How does a small helical protein get a grip on a surface rich in aromatic rings? Such rings offer broad, oily faces but few polar anchors, so a binder has to match their shape while keeping its own fold. The site here, on a polysaccharide deacetylase family protein from a Calditrichota bacterium, spreads its rings across helices and loops.

The target sequence: MKFYKRLADIFYAPFPNIRWKYPPYENTVYLTFDDGPYPPLTRPLLALLKHEQIPATFFLSGESIHRYRHDLEGIDYGGHQLGNHLYHHIPLFGLKTRRLVREINLTDELILKHWNRLVTVFRPPYGVFSPQLFPALQSTSKKLVLWTSMAYDFKWDKGRILKHLYYVVHAGDIVVFHDAPQAEKVLLEVLPPFIQHCRRKGWGFGEVR

The starting design, a three-helix minibinder: MTLFEEALMAFSVLRALQSTNDKTYPKIFKRMFVDLIDKIKKSASDSDDEESDELSKLLDELEEYFKEFLKEN

Computed backbone of the complex, before any changes:
Amino acid sequence: MKFYKRLADIFYAPFPNIRWKYPPYENTVYLTFDDGPYPPLTRPLLALLKHEQIPATFFLSGESIHRYRHDLEGIDYGGHQLGNHLYHHIPLFGLKTRRLVREINLTDELILKHWNRLVTVFRPPYGVFSPQLFPALQSTSKKLVLWTSMAYDFKWDKGRILKHLYYVVHAGDIVVFHDAPQAEKVLLEVLPPFIQHCRRKGWGFGEVR
Amino acid sequence: MTLFEEALMAFSVLRALQSTNDKTYPKIFKRMFVDLIDKIKKSASDSDDEESDELSKLLDELEEYFKEFLKEN
């Protein structure tokens, strides 16, 4: 059954500050990477994207920035968009607005410190949220970014990931990958053939705004 | 929070089930989804307007999606 995109159209339409897809007539796919930085994977990922001349979006957790703070030299996000992925990688359901704002601000401060960037997009860990998120996003000037398609690079092998992405991804899609330890074995093997597939379809690549 | 906003939250919990690879959160997310759906259905049955009818159809679709997820996982 093909629930997801129809249900997303229905549920997200009343919320103009939720970005989960782009118009297909723009012939553009949006690669997004959650849970970084993770230097052993983030570095070669950035090199791949630079070689391919592909702009992307990275949603950074404050926990990851802090954990790898002594190994961030040379991680240059260049022309890519950066986004906030909370401080802790925890479901925000049940967290008070004050704690959400504090965690968002902590991660914003780390992004500003290490990369001199101001951030205007936020993706909740696991994509789960509750009503207290909206005032927290307003007070921190963030747009809520969700997704159209998930790669499952933390769960599936290369063959299954590619079969899935070839079937579900269309122009305008925001696609989720992870530059995190769970995807280390598969991400760099999946991306080149997937990029080639998108190019054969006549699709370009953009960053989420 | 409106009933539609609660249904949006239930939809986000269902998406989280598909997005997690750890063993800690799937049980919690399954419980949250069931609890949210039950709450919304009770509140919707206390109303008889057209918005409640459309919401009930969306809740049925969310539950079908949940059932399909459980069969595959």
């Amino acid at each position: 059954m093909k629930f997801y995109k129809r249900l997303a159209d229905i549920f997200y339409a009343p919320f103009p500050n939720i970005r989960w897809k782009y118009p297909p007539y723009e012939n553009t796919v949006y690669l997004t990477f959650d849970d970084g930085p993770y230097p052993p994977l983030t570095r070669p990922l950035l090199a791949l994207l630079k070689h391919e001349q592909i702009p992307a979006t990275f949603f950074l957790s404050g926990e990851s920035i802090h954990r790898y703070r002594h190994d961030l030299e040379g991680i240059d996000y260049g022309g890519h968009q950066l986004g906030n992925h909370l401080y802790h990688h925890i479901p925000l359901f049940g967290l008070k607005t004050r704690r959400l704002v504090r965690e968002i601000n902590l991660t914003d401060e780390l992004i500003l410190k290490h990369w001199n960037r101001l951030v205007t997009v936020f993706r909740p860990p696991y994509g789960v949220f509750s009503p207290q998120l909206f005032p927290a996003l307003q007070s921190t000037s963030k747009k809520l970014v969700l997704w159209t398609s998930m790669a499952y690079d933390f769960k599936w092998d290369k063959g299954r990931i590619l079969k899935h992405l070839y079937y579900v991804v269309h122009a305008g899609d925001i696609v989720v990958f992870h530059d995190a330890p769970q995807a280390e074995k598969v991400l760099l093997e999946v991306l080149p053939p997937f990029i080639q597939h998108c190019r054969r379809k006549g699709w370009g690549f953009g960053e989420v705004r | 929070m409106t009933l539609f906003e609660e249904a949006l939250m239930a939809f986000s919990v269902l998406r989280a089930l598909q997005s997690t690879n750890d063993k800690t959160y799937p049980k919690i997310f399954k419980r949250m989804f069931v609890d949210l759906i039950d709450k919304i259905k009770k509140s919707a049955s206390d109303s008889d307007d057209e918005e409640s009818d459309e919401l009930s159809k969306l809740l049925d679709e969310l539950e079908e999606y949940f059932k399909e997820f459980l069969k595959e996982n």

Every structure and outcome here was computed, and nothing was measured at the bench. Each variant was built on the incumbent, the best design so far, and all substitutions were in the binder.

The first variant put phenylalanine in place of Leu62, which touched target Phe11, and histidine in place of Glu64, which touched target Phe3. The binder bearing them was predicted to fall far short of the incumbent. The model could not place it reliably, leaving no contacts to explain the loss.

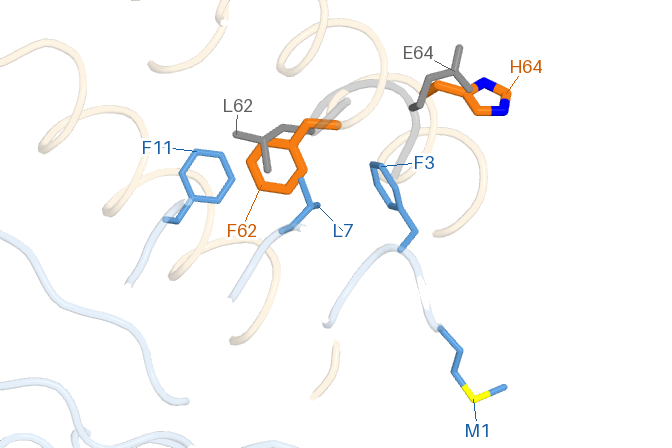
Phenylalanine in place of Leu62 and histidine in place of Glu64 near target Phe3 and Phe11, with old side chains gray, new ones orange and target residues blue. In every panel, a dashed line is a polar contact in that particular model; only those that persist from model to model count as bonds in the text.

Next came lysine in place of Leu8, tryptophan in place of Tyr25 and histidine in place of Leu58. Leu8 had nestled among target Phe11, Tyr12, Phe15 and Phe129, Tyr25 against target Pro91 and Tyr126, and Leu58 against target Ile10 and Phe11. With these applied, predicted binding weakened sharply. No dependable pose emerged, and a charge buried among rings was one plausible cause.

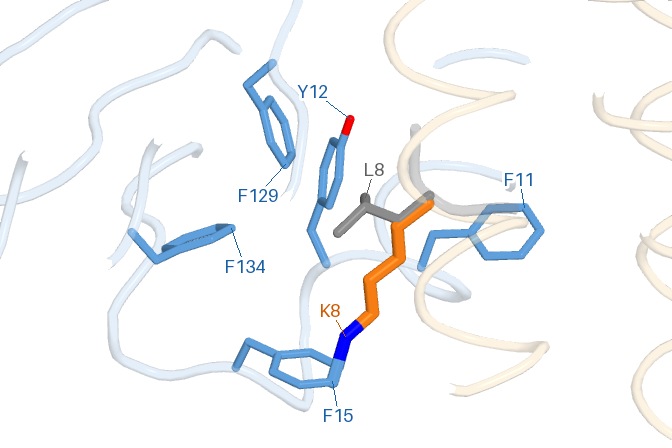
Lysine in place of Leu8, with target Phe11, Tyr12, Phe15 and Phe129.

Arginine in place of Ala7, which faced target Phe11, was paired with serine in place of Ala16, which faced target Tyr126. In the model, they rendered the binder less sticky. Both kept their partners, but binder Phe4 and Leu8 lost target Phe11, perhaps displaced by the long arginine.

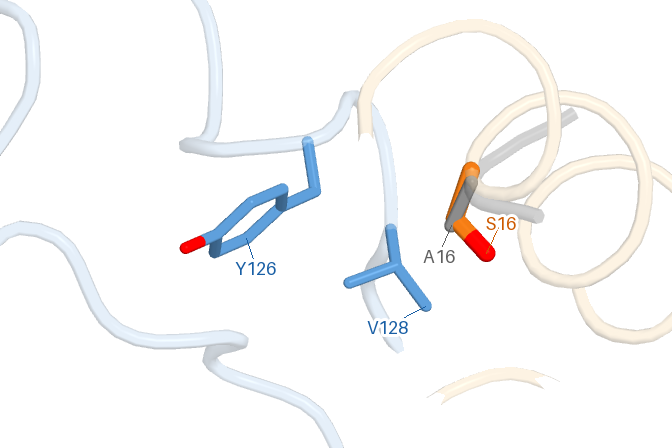
Serine in place of Ala16, with target Tyr126 and Val128.

Glycine in place of Ala7, beside target Phe11, came with arginine in place of Glu64, beside target Phe3. This binder was predicted to underperform the incumbent. The glycine only grazed its ring and the arginine found no lasting partner, so lost packing on either side could have been responsible.

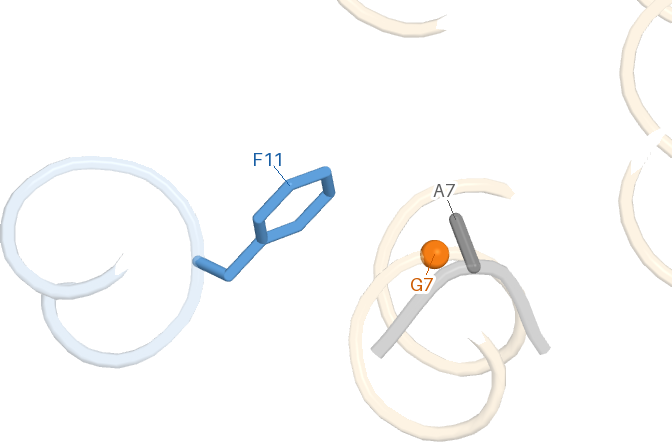
Glycine in place of Ala7, with target Phe11.

Phenylalanine then went in place of both Arg15, which lay against target Tyr4 and Trp147, and Gln18, which skimmed target Tyr152 and Phe154. Modelled binding weakened greatly. The binding geometry became uncertain, possibly because the rigid rings could not fit among the target's own.

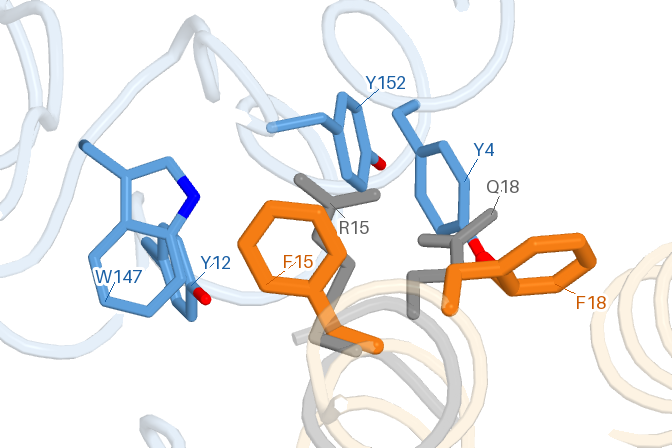
Phenylalanine in place of Arg15 and Gln18, with target Tyr4, Tyr12, Trp147 and Tyr152.

Leucine in place of Val13 and arginine in place of Glu68 altered residues that just brushed target Val128 and Phe3, respectively. They left the binder about as sticky in the prediction, and the incumbent stayed. The leucine reached target Phe93 and Val128, while the arginine held no steady contact. Extra contact did not guarantee a gain.

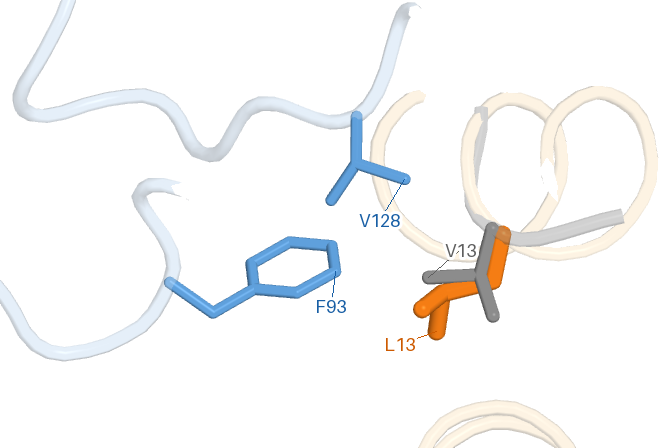
Leucine in place of Val13, with target Phe93 and Val128.

Valine in place of Arg15, against target Tyr4 and Trp147, was combined with methionine in place of Gln18, near target Tyr152 and Phe154. The binder bearing them was predicted to outperform the incumbent, and replaced it. Valine kept the arginine's partners, while methionine only brushed target Tyr152. A compact, uncharged group may have suited the aromatic surroundings, though neither substitution was tested alone.

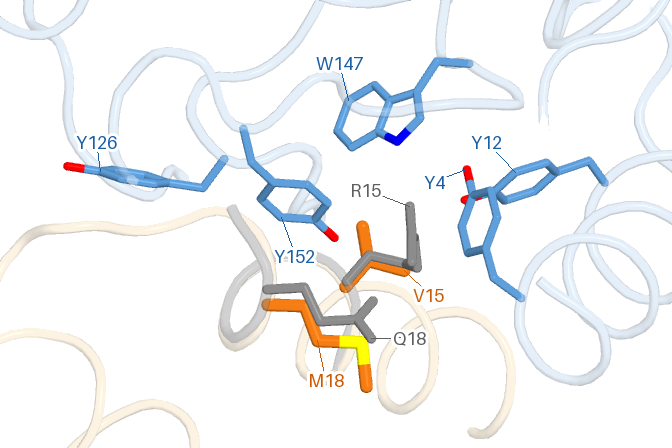
Valine in place of Arg15 and methionine in place of Gln18, with target Tyr4, Trp147 and Tyr152.

Another variant had lysine in place of Ser19, methionine in place of Asn21 and phenylalanine in place of Met32. Ser19 had lightly touched target Tyr126, Trp147, Met150 and Phe154, while Asn21 met target Phe154 and Met32 met target Phe93. Predicted binding dropped steeply. No trustworthy pose remained, and since every replacement was larger, crowding was a possibility.

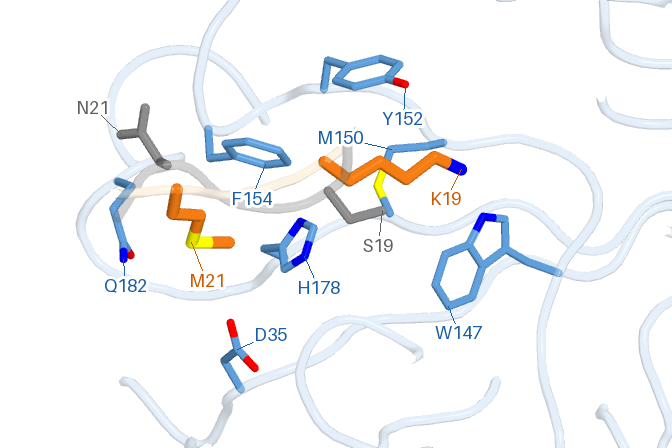
Lysine in place of Ser19 and methionine in place of Asn21, with target Trp147, Met150 and Phe154.

Threonine in place of Ala7, against target Phe11, was tried alone. It rendered the modelled binder far less sticky. Threonine still touched the ring, but binder Glu61 lost target Phe3 and Leu7. Alanine probably offered both a snug fit and good helix formation, a combination that branched threonine, long arginine and flexible glycine all lack.

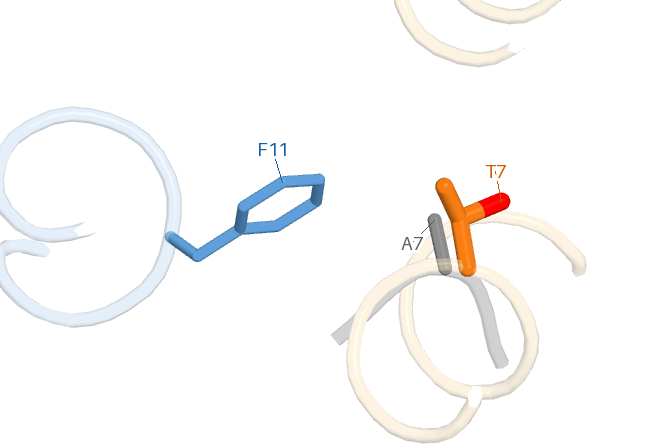
Threonine in place of Ala7, with target Phe11.

Valine in place of Leu8, amid target Phe11, Tyr12, Phe15 and Phe129, accompanied glutamate in place of Ala16, against target Tyr126 and Val128. This binder was predicted to trail the incumbent badly. It had no convincing pose. Valine may have underfilled its pocket, or glutamate may have forced a charge onto an oily patch.

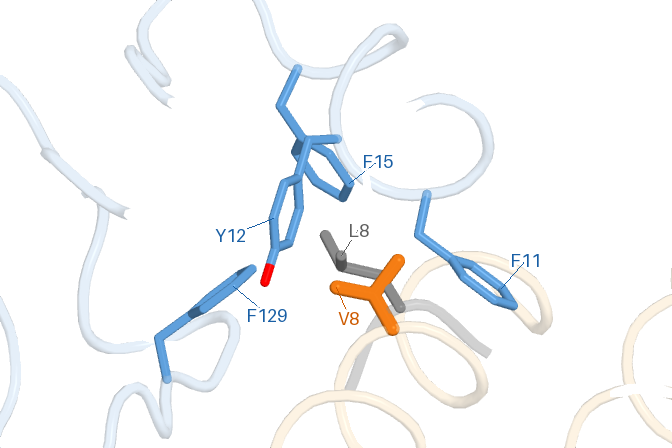
Valine in place of Leu8, with target Phe11, Tyr12, Phe15 and Phe129.

Asparagine in place of Leu58, which by then touched just target Ile10, was also a lone substitution. With it applied, predicted binding strengthened, making this the incumbent. Asparagine kept that contact. Binder Leu8 gained target Ile18 and Phe134, and Met18 gained target Tyr4, while binder Phe4 lost its hold. The binder seemed to have resettled, although the contacts did not reveal why.

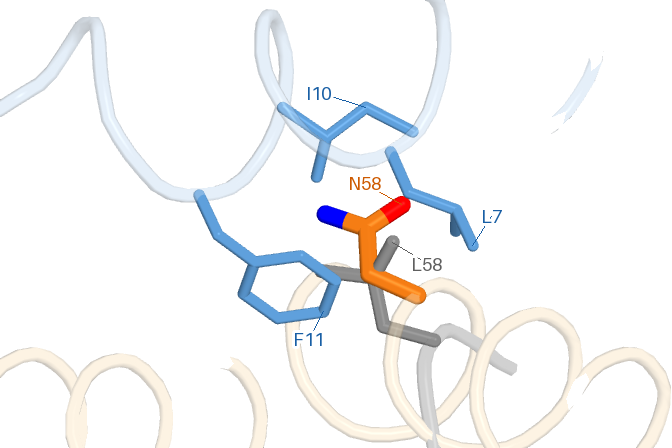
Asparagine in place of Leu58, with target Leu7, Ile10 and Phe11.

Leucine in place of Met1, on target Pro131, came with isoleucine in place of Asn21, on target Phe154. The pair made the binder less sticky in the model. Both contacts survived, so they offered no explanation, though asparagine may simply suit a binder loop better than an oily residue does.

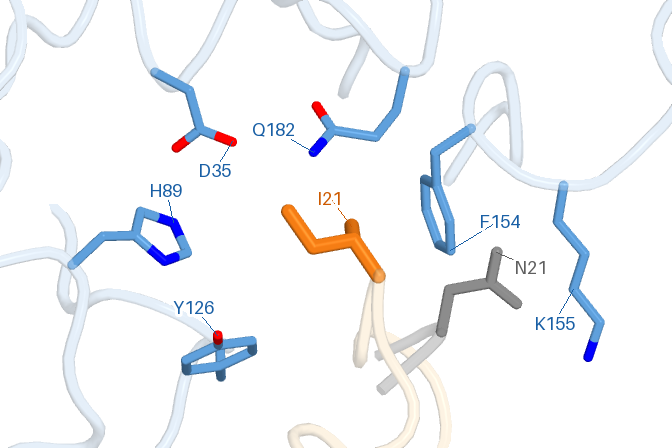
Isoleucine in place of Asn21, with target Tyr126, Phe154 and Lys155.

Threonine in place of Met9 was joined by glutamate in place of Tyr25 and glutamine in place of Met32. Met9 had touched target Phe93 and Ser130, Tyr25 target Pro91 and Tyr126, and Met32 target Phe93. The resulting binder was predicted to underperform the incumbent. Threonine and glutamine kept their partners but glutamate did not, making the missing tyrosine ring the likeliest cause.

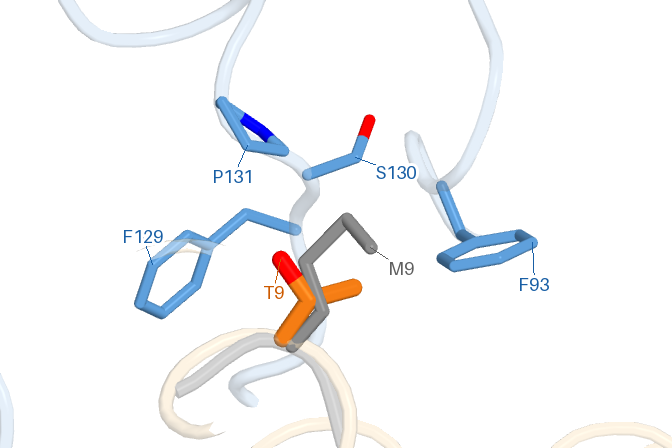
Threonine in place of Met9, with target Phe93 and Ser130.

Threonine in place of Met9, beside target Phe93 and Ser130, returned with alanine in place of Pro26 and leucine in place of Ile37, neither position a steady contact. Modelled binding strengthened, and all three were carried forward. Threonine kept the same partners, and the others stayed off the target. They may have steadied the second helix, since alanine and leucine are good helix formers, but the credit could not be divided.

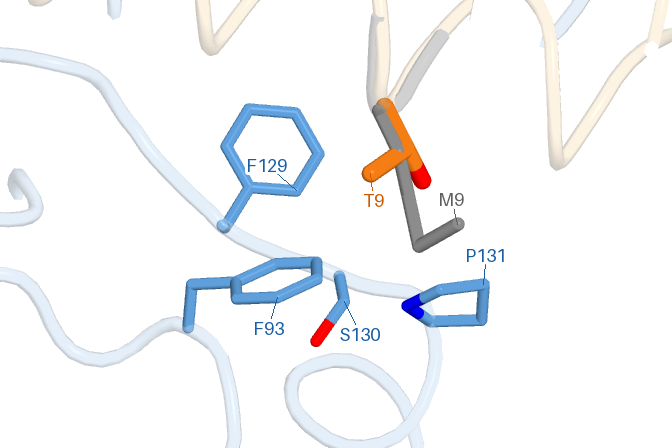
Threonine in place of Met9, with target Phe93, Phe129, Ser130 and Pro131.

Then came alanine in place of Ser12, methionine in place of Val13 and tryptophan in place of Ala16. Ser12 had hydrogen-bonded to the backbone of target Phe129, Val13 had skimmed target Val128, and Ala16 had rested on target Tyr126 and Val128. Together they rendered the binder much less sticky in the prediction. Methionine reached target Phe93 and tryptophan reached target Pro91, but the hydrogen bond vanished and binder Tyr25 lost target Tyr126. The missing bond or the added bulk could have been responsible.

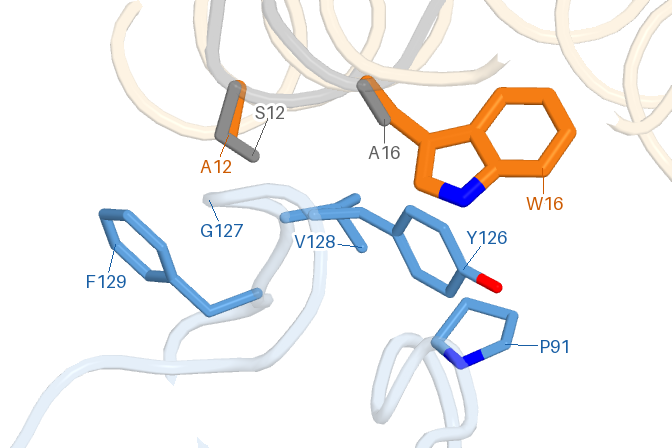
Tryptophan in place of Ala16 and alanine in place of Ser12, with target Pro91, Tyr126, Val128 and Phe129.

Glycine in place of Ala16, on target Tyr126 and Val128, was paired with leucine in place of Glu61, which touched target Leu7 and formed a salt bridge with target Arg6. This binder was predicted to perform like the incumbent, which was retained. Glycine loosened its contacts, leucine lay against both of glutamate's partners, and binder Phe29 reached target Val128. The salt bridge appeared dispensable in this combination.

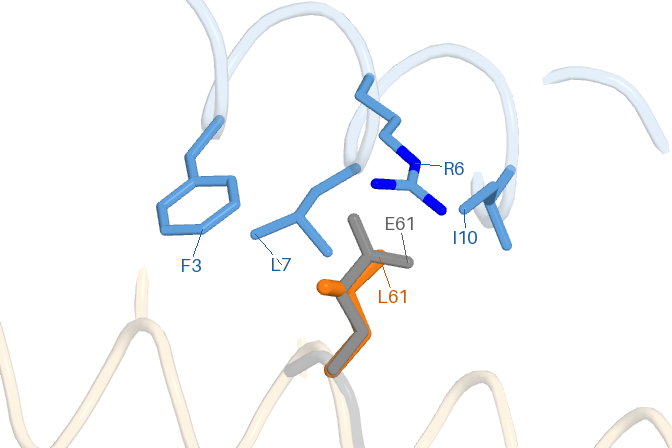
Leucine in place of Glu61, with target Arg6 and Leu7.

Proline in place of Ser12, the hydrogen-bond partner of target Phe129, came with glutamine in place of Leu59, which touched target Phe11. Predicted binding weakened drastically. The model settled on no reliable pose, perhaps because proline both removes the hydroxyl and disrupts a helix.

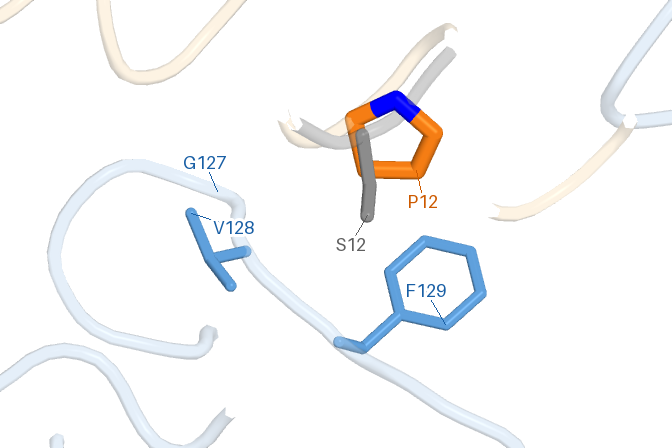
Proline in place of Ser12, with target Gly127, Val128 and Phe129.

The best design overall, predicted to bind far better than the start and with a confidently modelled interface, carried Thr9, Val15, Met18, Ala26, Leu37 and Asn58: MTLFEEALTAFSVLVALMSTNDKTYAKIFKRMFVDLLDKIKKSASDSDDEESDELSKNLDELEEYFKEFLKEN

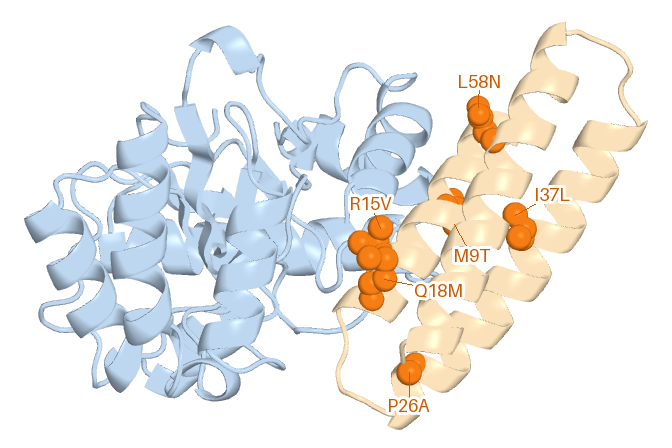
The final complex, with the target pale blue, the binder pale orange and side chains that differ from the start as orange spheres.

The predictions favored a closely fitted first helix. That meant binder Ala7 against target Phe11, Leu8 in the pocket of target Tyr12, Phe15 and Phe129, and the binder's own Phe11, never varied, against the target's first helix. Binder Ser12 supplied a hydrogen bond to the backbone of target Phe129, compact Val15 met target Tyr4 and Trp147, and a small residue at 16 faced target Tyr126 and Val128. Around these, the models favored keeping the binder's Tyr25 ring on target Pro91 and Tyr126, polar Asn21 by target Phe154, and Asn58 beside target Ile10.

They argued against threonine at binder position 7 and, less certainly because the substitutions came in groups, against charge at 8, 16 or 25, large rings at 15 or 16, and proline at 12. On this aromatic surface, the predictions rewarded fit more than added bulk.